# Reading a nanobody interface with ribosomal protein uL22

The starting design is a 119-residue nanobody that sits against a helical face and adjoining loop of its target, large ribosomal subunit protein uL22 from Desulfatibacillum aliphaticivorans.

Target sequence: MQVKATAKYMRVSPQKVRKVADAVKGKPVEAGLNVLQFMPQKSAAMIAKVIRSAVANAEVGGVDVDDLVIKGVIADQGPTLKRFRARAQGRGARILKRTSHITVVLEQ

Starting design: QGQLVESGGGLVQPGGSLRLSCADAGSTFAQAIMAWYRQAPGKERELVARILPNLSTIYADFVKGRFTISRDNAKSTLYLQMNSLKPEDTAMYYCARLDIGEYSITRYWGQGTRVTVSA

Modelled complex:
Amino acid sequence: MQVKATAKYMRVSPQKVRKVADAVKGKPVEAGLNVLQFMPQKSAAMIAKVIRSAVANAEVGGVDVDDLVIKGVIADQGPTLKRFRARAQGRGARILKRTSHITVVLEQ
Amino acid sequence: QGQLVESGGGLVQPGGSLRLSCADAGSTFAQAIMAWYRQAPGKERELVARILPNLSTIYADFVKGRFTISRDNAKSTLYLQMNSLKPEDTAMYYCARLDIGEYSITRYWGQGTRVTVSA
Repeated sequence: MQVKATAKYMRVSPQKVRKVADAVKGKPVEAGLNVLQFMPQKSAAMIAKVIRSAVANAEVGGVDVDDLVIKGVIADQGPTLKRFRARAQGRGARILKRTSHITVVLEQ
Repeated sequence: QGQLVESGGGLVQPGGSLRLSCADAGSTFAQAIMAWYRQAPGKERELVARILPNLSTIYADFVKGRFTISRDNAKSTLYLQMNSLKPEDTAMYYCARLDIGEYSITRYWGQGTRVTVSA
């Protein structure tokens, strides 16, 4: 049985997510969270949050977290947010904000 | 973390009712996933019911319809209303708390309260 959760529009590049994802793939949930705790990257905290959401979904479905392993962490490219900051004399600066959709898949 | 203390067990006739309580002396009860498990002699511990912080509930197939799990966050107390009790419900009943922290998953168990259903 698989249980998953997705966090959309996360302000982190998919490449940064995937680097951290490799560190927890295949680990039991508790072991994966422990690894993420000691990683300095912002994506580690984001992945941990999505793991907690997936665990909550598993608990709703009657699956004990003790029986779950992290099957995978999937990073999809989200929309790029475009912003302009006006400057004098009509010159504008474009600010591109990349986003990711992070999906954690837990498997019994 | 606080200590879980179950109460309300006892001897009851088939068809009777009992209400189990579990007091949690710790803080943050409202954020915890709470559950009742039971263990009959010679059998493995099994889930009876689970209640999440958002009040969603899960029941084992064998108890659905007869038991009701609930929580009172102001009193930090978990309940199990057991109706239409059967001899096969005879077991030690345990309160369980699951804390999902930022980077940890921690389980706590009470010492149990005995329920005996006999003619």

Numbering runs sequentially along each chain and follows no antibody scheme. The binder's CDR3 loop lies across the helices, with Leu98, Ile100, Tyr103 and Ile105 making nonpolar contacts and Arg107 pairing with target Asp66. In CDR2, Arg50 pairs with target Glu59 and Asp64, while Leu52 and Ile58 meet target Val60.

All structures and changes in binding here come from computation, and none has been checked by experiment. Each variant makes one edit to the parent, the best design up to that point.

## 1. Y103L

Problem: What happens when Y103L replaces a CDR3 tyrosine with leucine?

Solution: Predicted binding is greatly reduced, and the parent stays. Tyr103 rests against target Leu36, Gln37 and Ala48, whereas the leucine variant cannot be placed reliably. This helical patch probably needs a broad, flat ring.

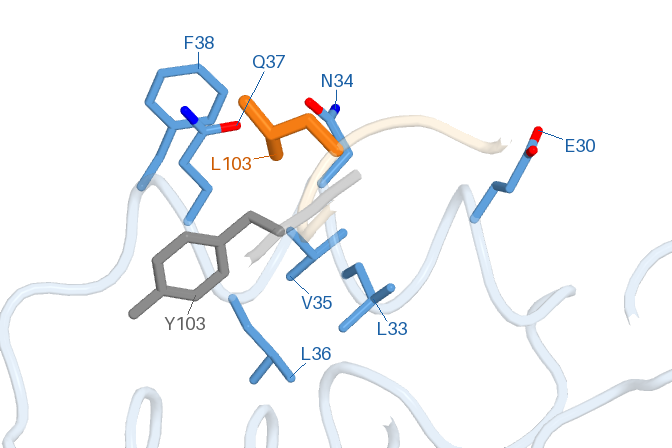
Y103L laid onto the parent's pose, with the old side chain gray, the new one orange and target residues, including Leu33, Leu36 and Gln37, blue. Here and below, any dashes link polar atoms that lie close in one sampled model; only those that persist from model to model count as bonds in the text.

## 2. T106R

Problem: T106R puts a positive charge into CDR3. How does the variant rank?

Solution: It ranks higher and becomes the parent. Neither threonine nor arginine holds a steady contact with the target in this comparison, so the contacts do not explain the gain.

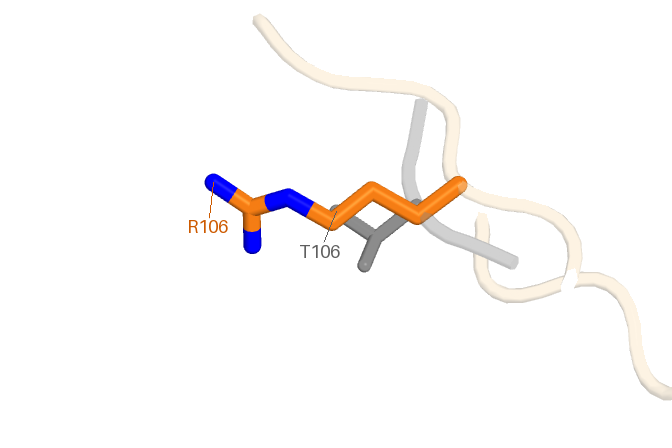
T106R, with no target residue near enough to be drawn.

## 3. Y103F

Problem: Y103F removes the hydroxyl from the CDR3 tyrosine. What is the effect?

Solution: Predicted binding is essentially unchanged, and tyrosine is retained. Phenylalanine keeps the contacts with target Leu36, Gln37 and Ala48 and also reaches Ala45. The ring appears to do the work, with little help from the hydroxyl.

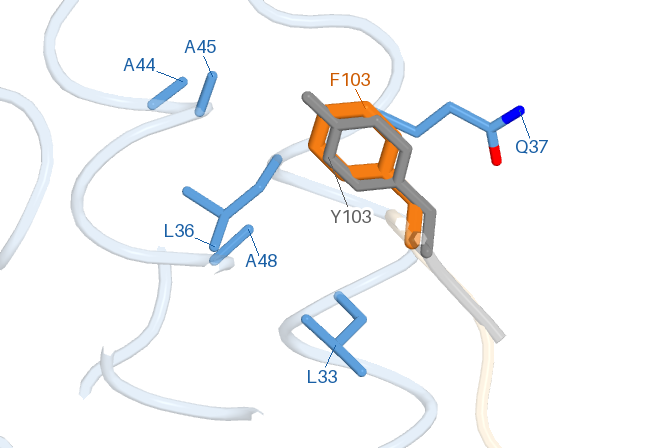
Y103F beside target Leu36, Gln37, Ala45 and Ala48.

## 4. I58N

Problem: How does I58N, which puts a polar amide into CDR2, compare with the parent?

Solution: The variant is a poorer predicted binder and is set aside. Ile58 lies against target Val60, which asparagine only grazes, and binder Arg50 loses its salt bridge to target Asp64. A nonpolar contact here may help hold CDR2 in position.

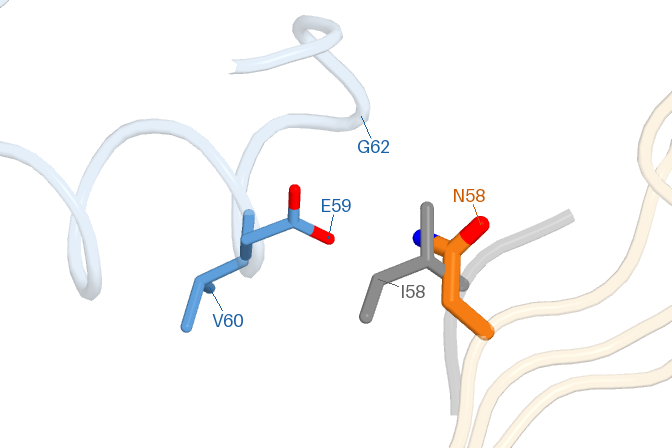
I58N near target Glu59, Val60 and Gly62.

## 5. L52Y

Problem: L52Y exchanges a CDR2 leucine for tyrosine. How does it fare?

Solution: The calculation strongly disfavors it, so leucine stays. Leu52 makes only light contact with target Val60 in this parent, yet the tyrosine variant has no dependable bound arrangement. One possibility is that the hydroxyl at the ring's tip is hard to accommodate.

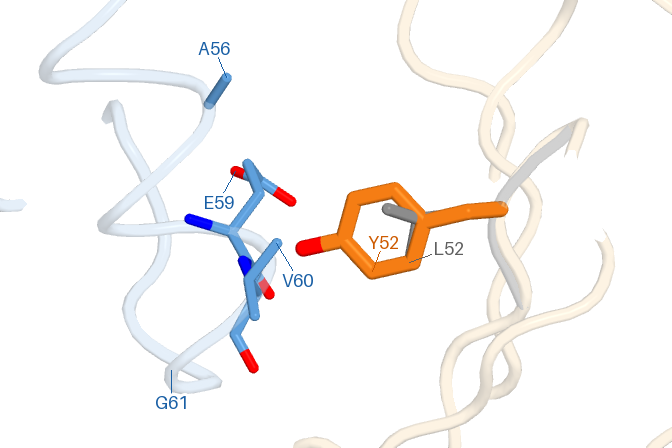
L52Y laid onto the parent's pose, near target Ala56, Glu59, Val60 and Gly61.

## 6. R50Y

Problem: What follows when R50Y trades a CDR2 arginine for tyrosine?

Solution: The variant is predicted to bind far more weakly and is dropped. Arg50 lies along target Glu59, hydrogen-bonds to its backbone and forms salt bridges with Glu59 and Asp64. With tyrosine the binder's placement becomes uncertain, plausibly because a neutral side chain cannot complement this acidic patch.

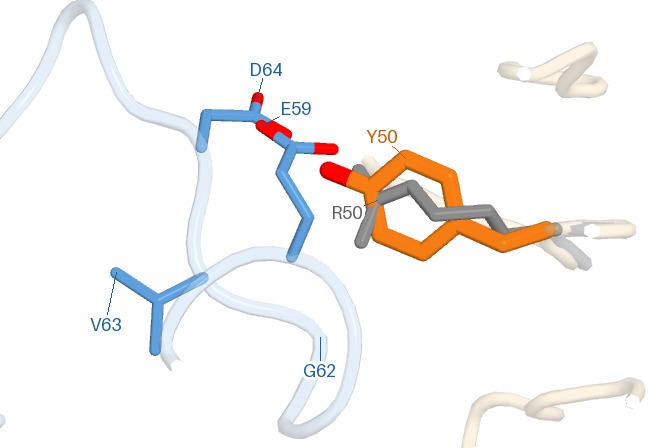
R50Y laid onto the parent's pose, near target Glu59, Gly62, Val63 and Asp64.

## 7. E102I

Problem: E102I turns a CDR3 glutamate into isoleucine. Where does it rank?

Solution: It ranks far lower, leaving the parent in place. Glu102 hydrogen-bonds through its backbone to target Arg52, and the variant yields no trustworthy complex. Isoleucine has the same backbone, so that bond alone does not explain the result. Branching may distort the loop, or the negative charge near Arg52 may matter.

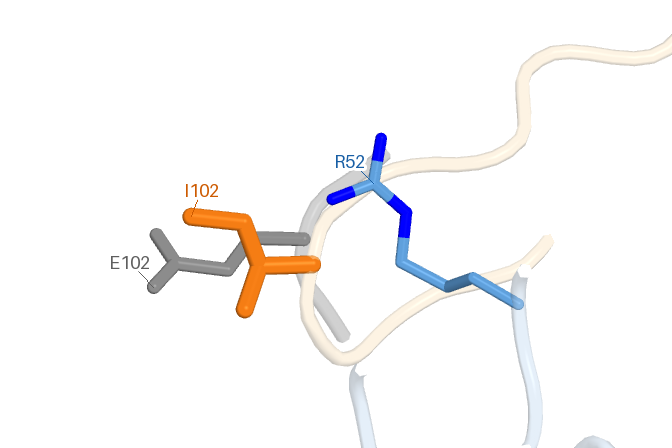
E102I beside target Arg52.

## 8. I105V

Problem: What does I105V do by shortening a CDR3 side chain by one carbon?

Solution: Predicted binding is greatly improved, and the parent now carries T106R+I105V. Valine keeps isoleucine's contacts with target Leu33, Val55 and Val65 and adds Glu30. The smaller side chain may let the loop settle more comfortably into this largely nonpolar patch.

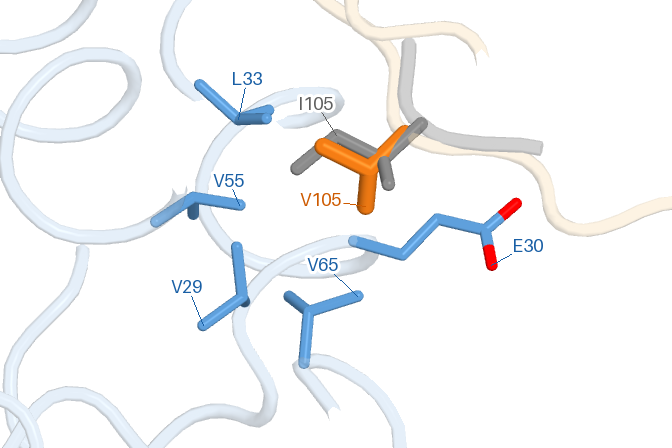
I105V among target Val29, Glu30, Leu33, Val55 and Val65.

## 9. G101S

Problem: G101S adds a small polar side chain to CDR3. What is the outcome?

Solution: The variant ranks level with the parent, which keeps glycine. Either residue only brushes target Arg52, suggesting that this position contributes little directly. Binder Val105 loses contact with target Val55 at no evident cost.

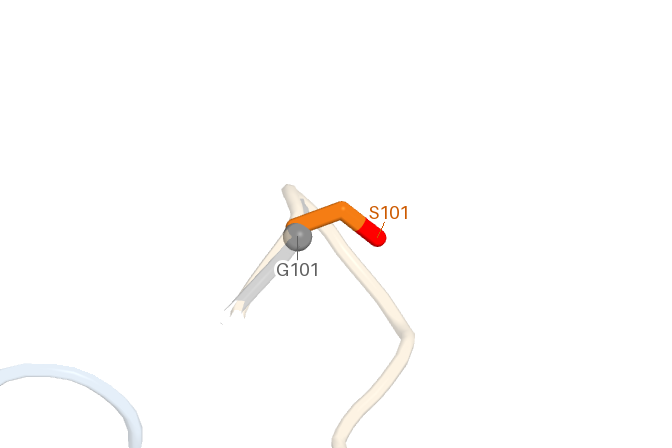
G101S, with no target residue close enough to appear.

## 10. L98I

Problem: How does L98I, a swap between isomers in CDR3, affect the design?

Solution: It gives a much poorer predicted binder and is not kept. Leu98 nestles against target Glu59 and Val65, but the isoleucine variant cannot be positioned with confidence. Since size is conserved, moving the branch next to the backbone probably spoils the fit or the loop's shape.

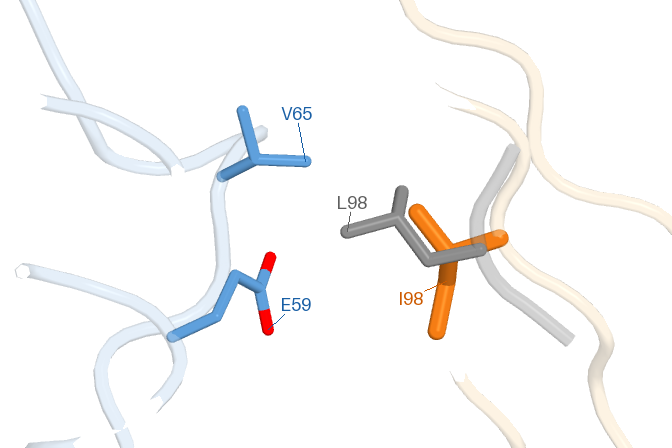
L98I beside target Glu59 and Val65.

## 11. Y103F

Problem: What does Y103F do now that the parent has Val105 nearby in CDR3?

Solution: Predicted binding is again about the same, and Tyr103 stays. Both rings cover target Leu36, Gln37 and Ala48, with phenylalanine adding Ala45. The hydroxyl seems dispensable in this setting too.

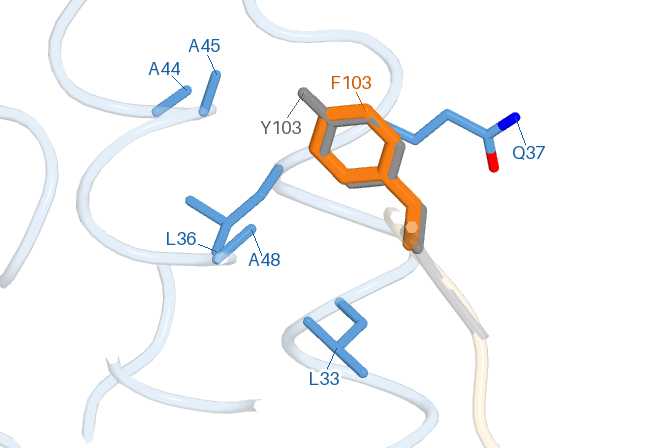
Y103F near target Leu33, Leu36, Gln37, Ala45 and Ala48.

## 12. Y103Q

Problem: Y103Q places glutamine at the same CDR3 position. How does it compare?

Solution: It is heavily disfavored by the calculation, and the parent stands. The tyrosine's fit against target Leu36, Gln37 and Ala48 gives way to a complex with no reliable geometry. Together, the leucine, phenylalanine and glutamine variants point to a need for an aromatic ring.

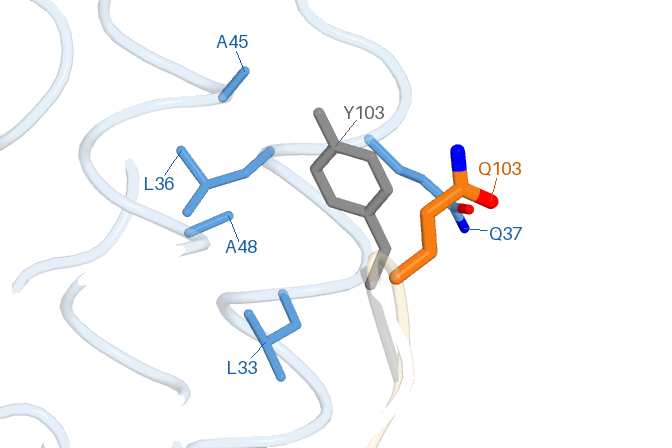
Y103Q near target Leu36, Gln37 and Ala48.

## 13. L52F

Problem: What results when L52F puts phenylalanine into CDR2?

Solution: The variant is predicted to bind more tightly, making T106R+I105V+L52F the parent. Leucine contacts target Val60, while phenylalanine spans Glu59 and Val60. Elsewhere, binder Arg107 gains contact with target Asp64, though binder Ile33 and Val105 lose target Glu59 and Val55, respectively. Broader nonpolar coverage may explain the gain, and the contrast with L52Y implicates tyrosine's hydroxyl.

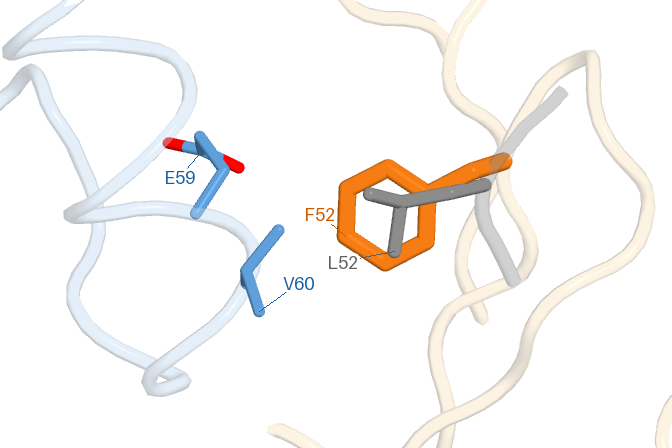
L52F beside target Glu59 and Val60.

## 14. I58K

Problem: I58K introduces lysine into CDR2. How is predicted binding affected?

Solution: It is sharply reduced, so Ile58 remains. In this parent isoleucine only skims target Glu59 through Gly62, and lysine similarly skims Val60 through Gly62. Binder Val105 loses contact with target Glu30, and binder Arg107 no longer rests against target Asp64. As with asparagine, a polar replacement may disturb how the wider interface sits.

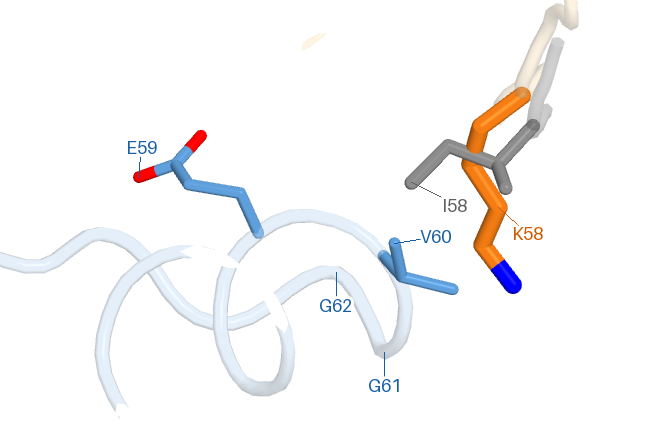
I58K near target Glu59, Val60, Gly61 and Gly62.

## 15. R50T

Problem: Where does R50T, with a small hydroxyl-bearing residue in CDR2, rank?

Solution: It ranks far below the parent and is discarded. Threonine scarcely reaches target Glu59, giving up arginine's backbone hydrogen bond there and its salt bridges to Glu59 and Asp64. The binder's framework Tyr37 also loses its hydrogen bond to Asp64, and binder Val105 shifts from target Glu30 to Val55. A new contact between binder Ile100 and target Ala56 evidently does not compensate.

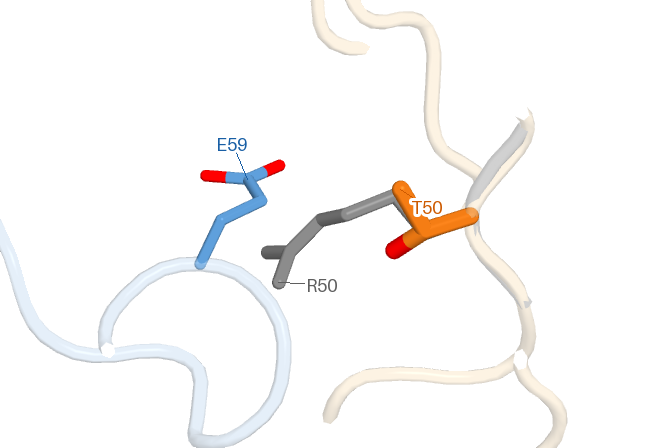
R50T beside target Glu59, with the parent laid onto the variant's pose.

## 16. R50N

Problem: R50N offers an amide at that CDR2 position instead. What happens?

Solution: This variant is predicted to bind much more weakly, and Arg50 is kept. Asparagine preserves the hydrogen bond to the backbone of target Glu59, but the salt bridges disappear. Binder Tyr37 and Phe52 lose target Asp64 and Glu59, respectively, while binder Ile33, Ile100 and Val105 gain nonpolar contacts. All three replacements for Arg50 suggest that its charge and reach are what count.

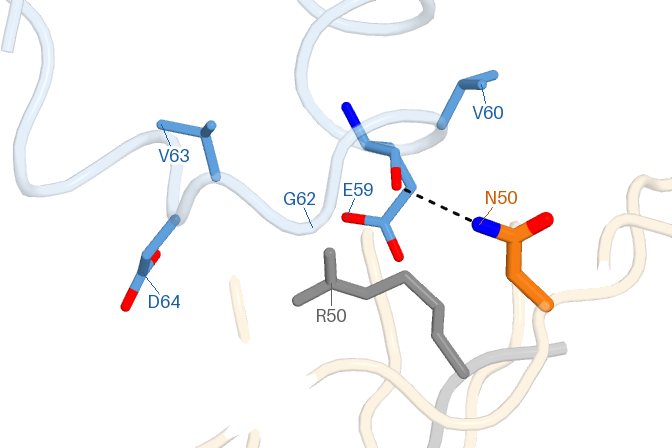
R50N near target Glu59, Val60 and Asp64.

## 17. R106K

Problem: What is the effect of R106K, which exchanges one basic CDR3 residue for another?

Solution: Predicted binding hardly changes, and the parent keeps arginine. In this parent Arg106 forms a salt bridge with target Glu30, whereas lysine makes only glancing contact. That particular bridge therefore seems inessential, and a positive charge in the vicinity may be enough.

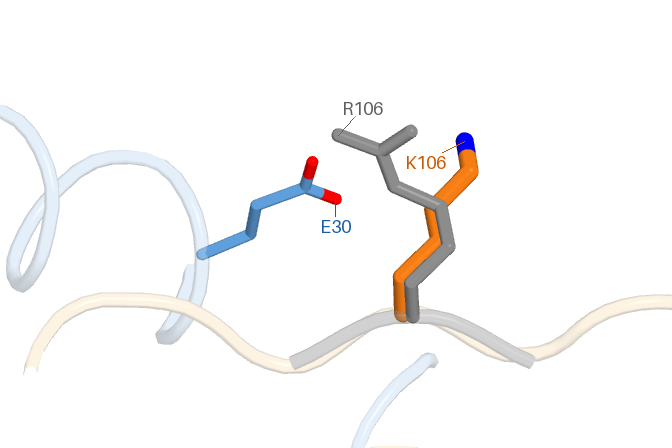
R106K beside target Glu30.

## 18. I100Y

Problem: I100Y replaces a CDR3 isoleucine with an aromatic residue. How does it fare?

Solution: The variant is a far poorer predicted binder and is not adopted. Ile100 sits against target Arg52 and Val55. Tyrosine keeps Val55 and hydrogen-bonds to the backbone of target Ala56, but loses Arg52. Binder Tyr103 gains target Ala45 as binder Val105 loses target Glu30, suggesting that the larger side chain shifts the loop at a cost the new bond cannot repay.

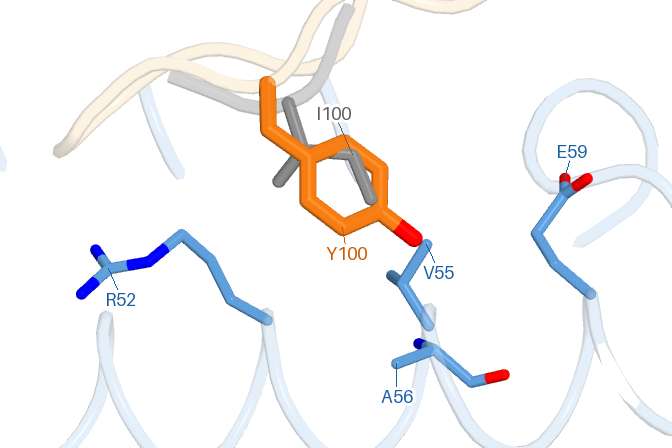
I100Y among target Arg52, Val55, Ala56 and Glu59.

## What this target wants from a binder

The best design of the series carries L52F+I105V+T106R. It has a confidently modelled interface and is predicted to bind far more tightly than the start.

Final design: QGQLVESGGGLVQPGGSLRLSCADAGSTFAQAIMAWYRQAPGKERELVARIFPNLSTIYADFVKGRFTISRDNAKSTLYLQMNSLKPEDTAMYYCARLDIGEYSVRRYWGQGTRVTVSA

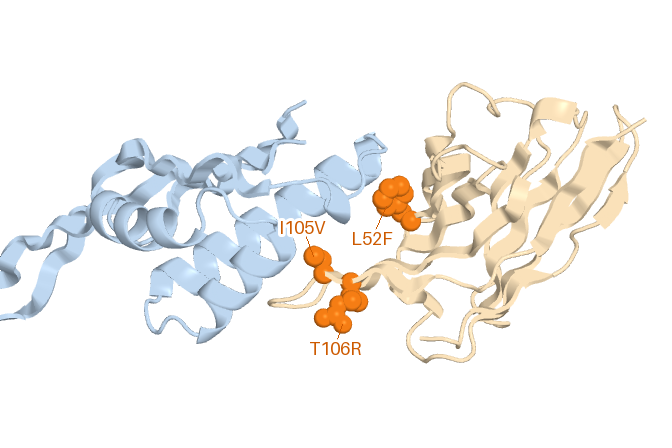
The whole final complex, with the target pale blue, the binder pale orange and the side chains of L52F+I105V+T106R as orange spheres.

The predictions favor positive charge facing the target's acidic Glu59, Asp64 and Asp66. Binder Arg50 is central, accompanied by salt bridges from Arg107 and a hydrogen bond from Tyr37, although those two positions are untested. At binder position 106, near target Glu30, arginine and lysine serve about equally.

On the helices, the predictions favor nonpolar side chains of particular shapes. CDR3 does best with tyrosine or phenylalanine at 103, compact valine at 105, leucine at 98 and isoleucine at 100. In CDR2, phenylalanine at 52 and isoleucine at 58 suit the surface around target Val60.

The calculation disfavors neutral replacements for binder Arg50, loss of the ring at 103, polar residues at 58, tyrosine at 52 or 100, and isoleucine at 98 or 102. Chemical similarity alone is a weak guide on this surface, where one carbon, one hydroxyl or a moved branch can greatly change predicted binding.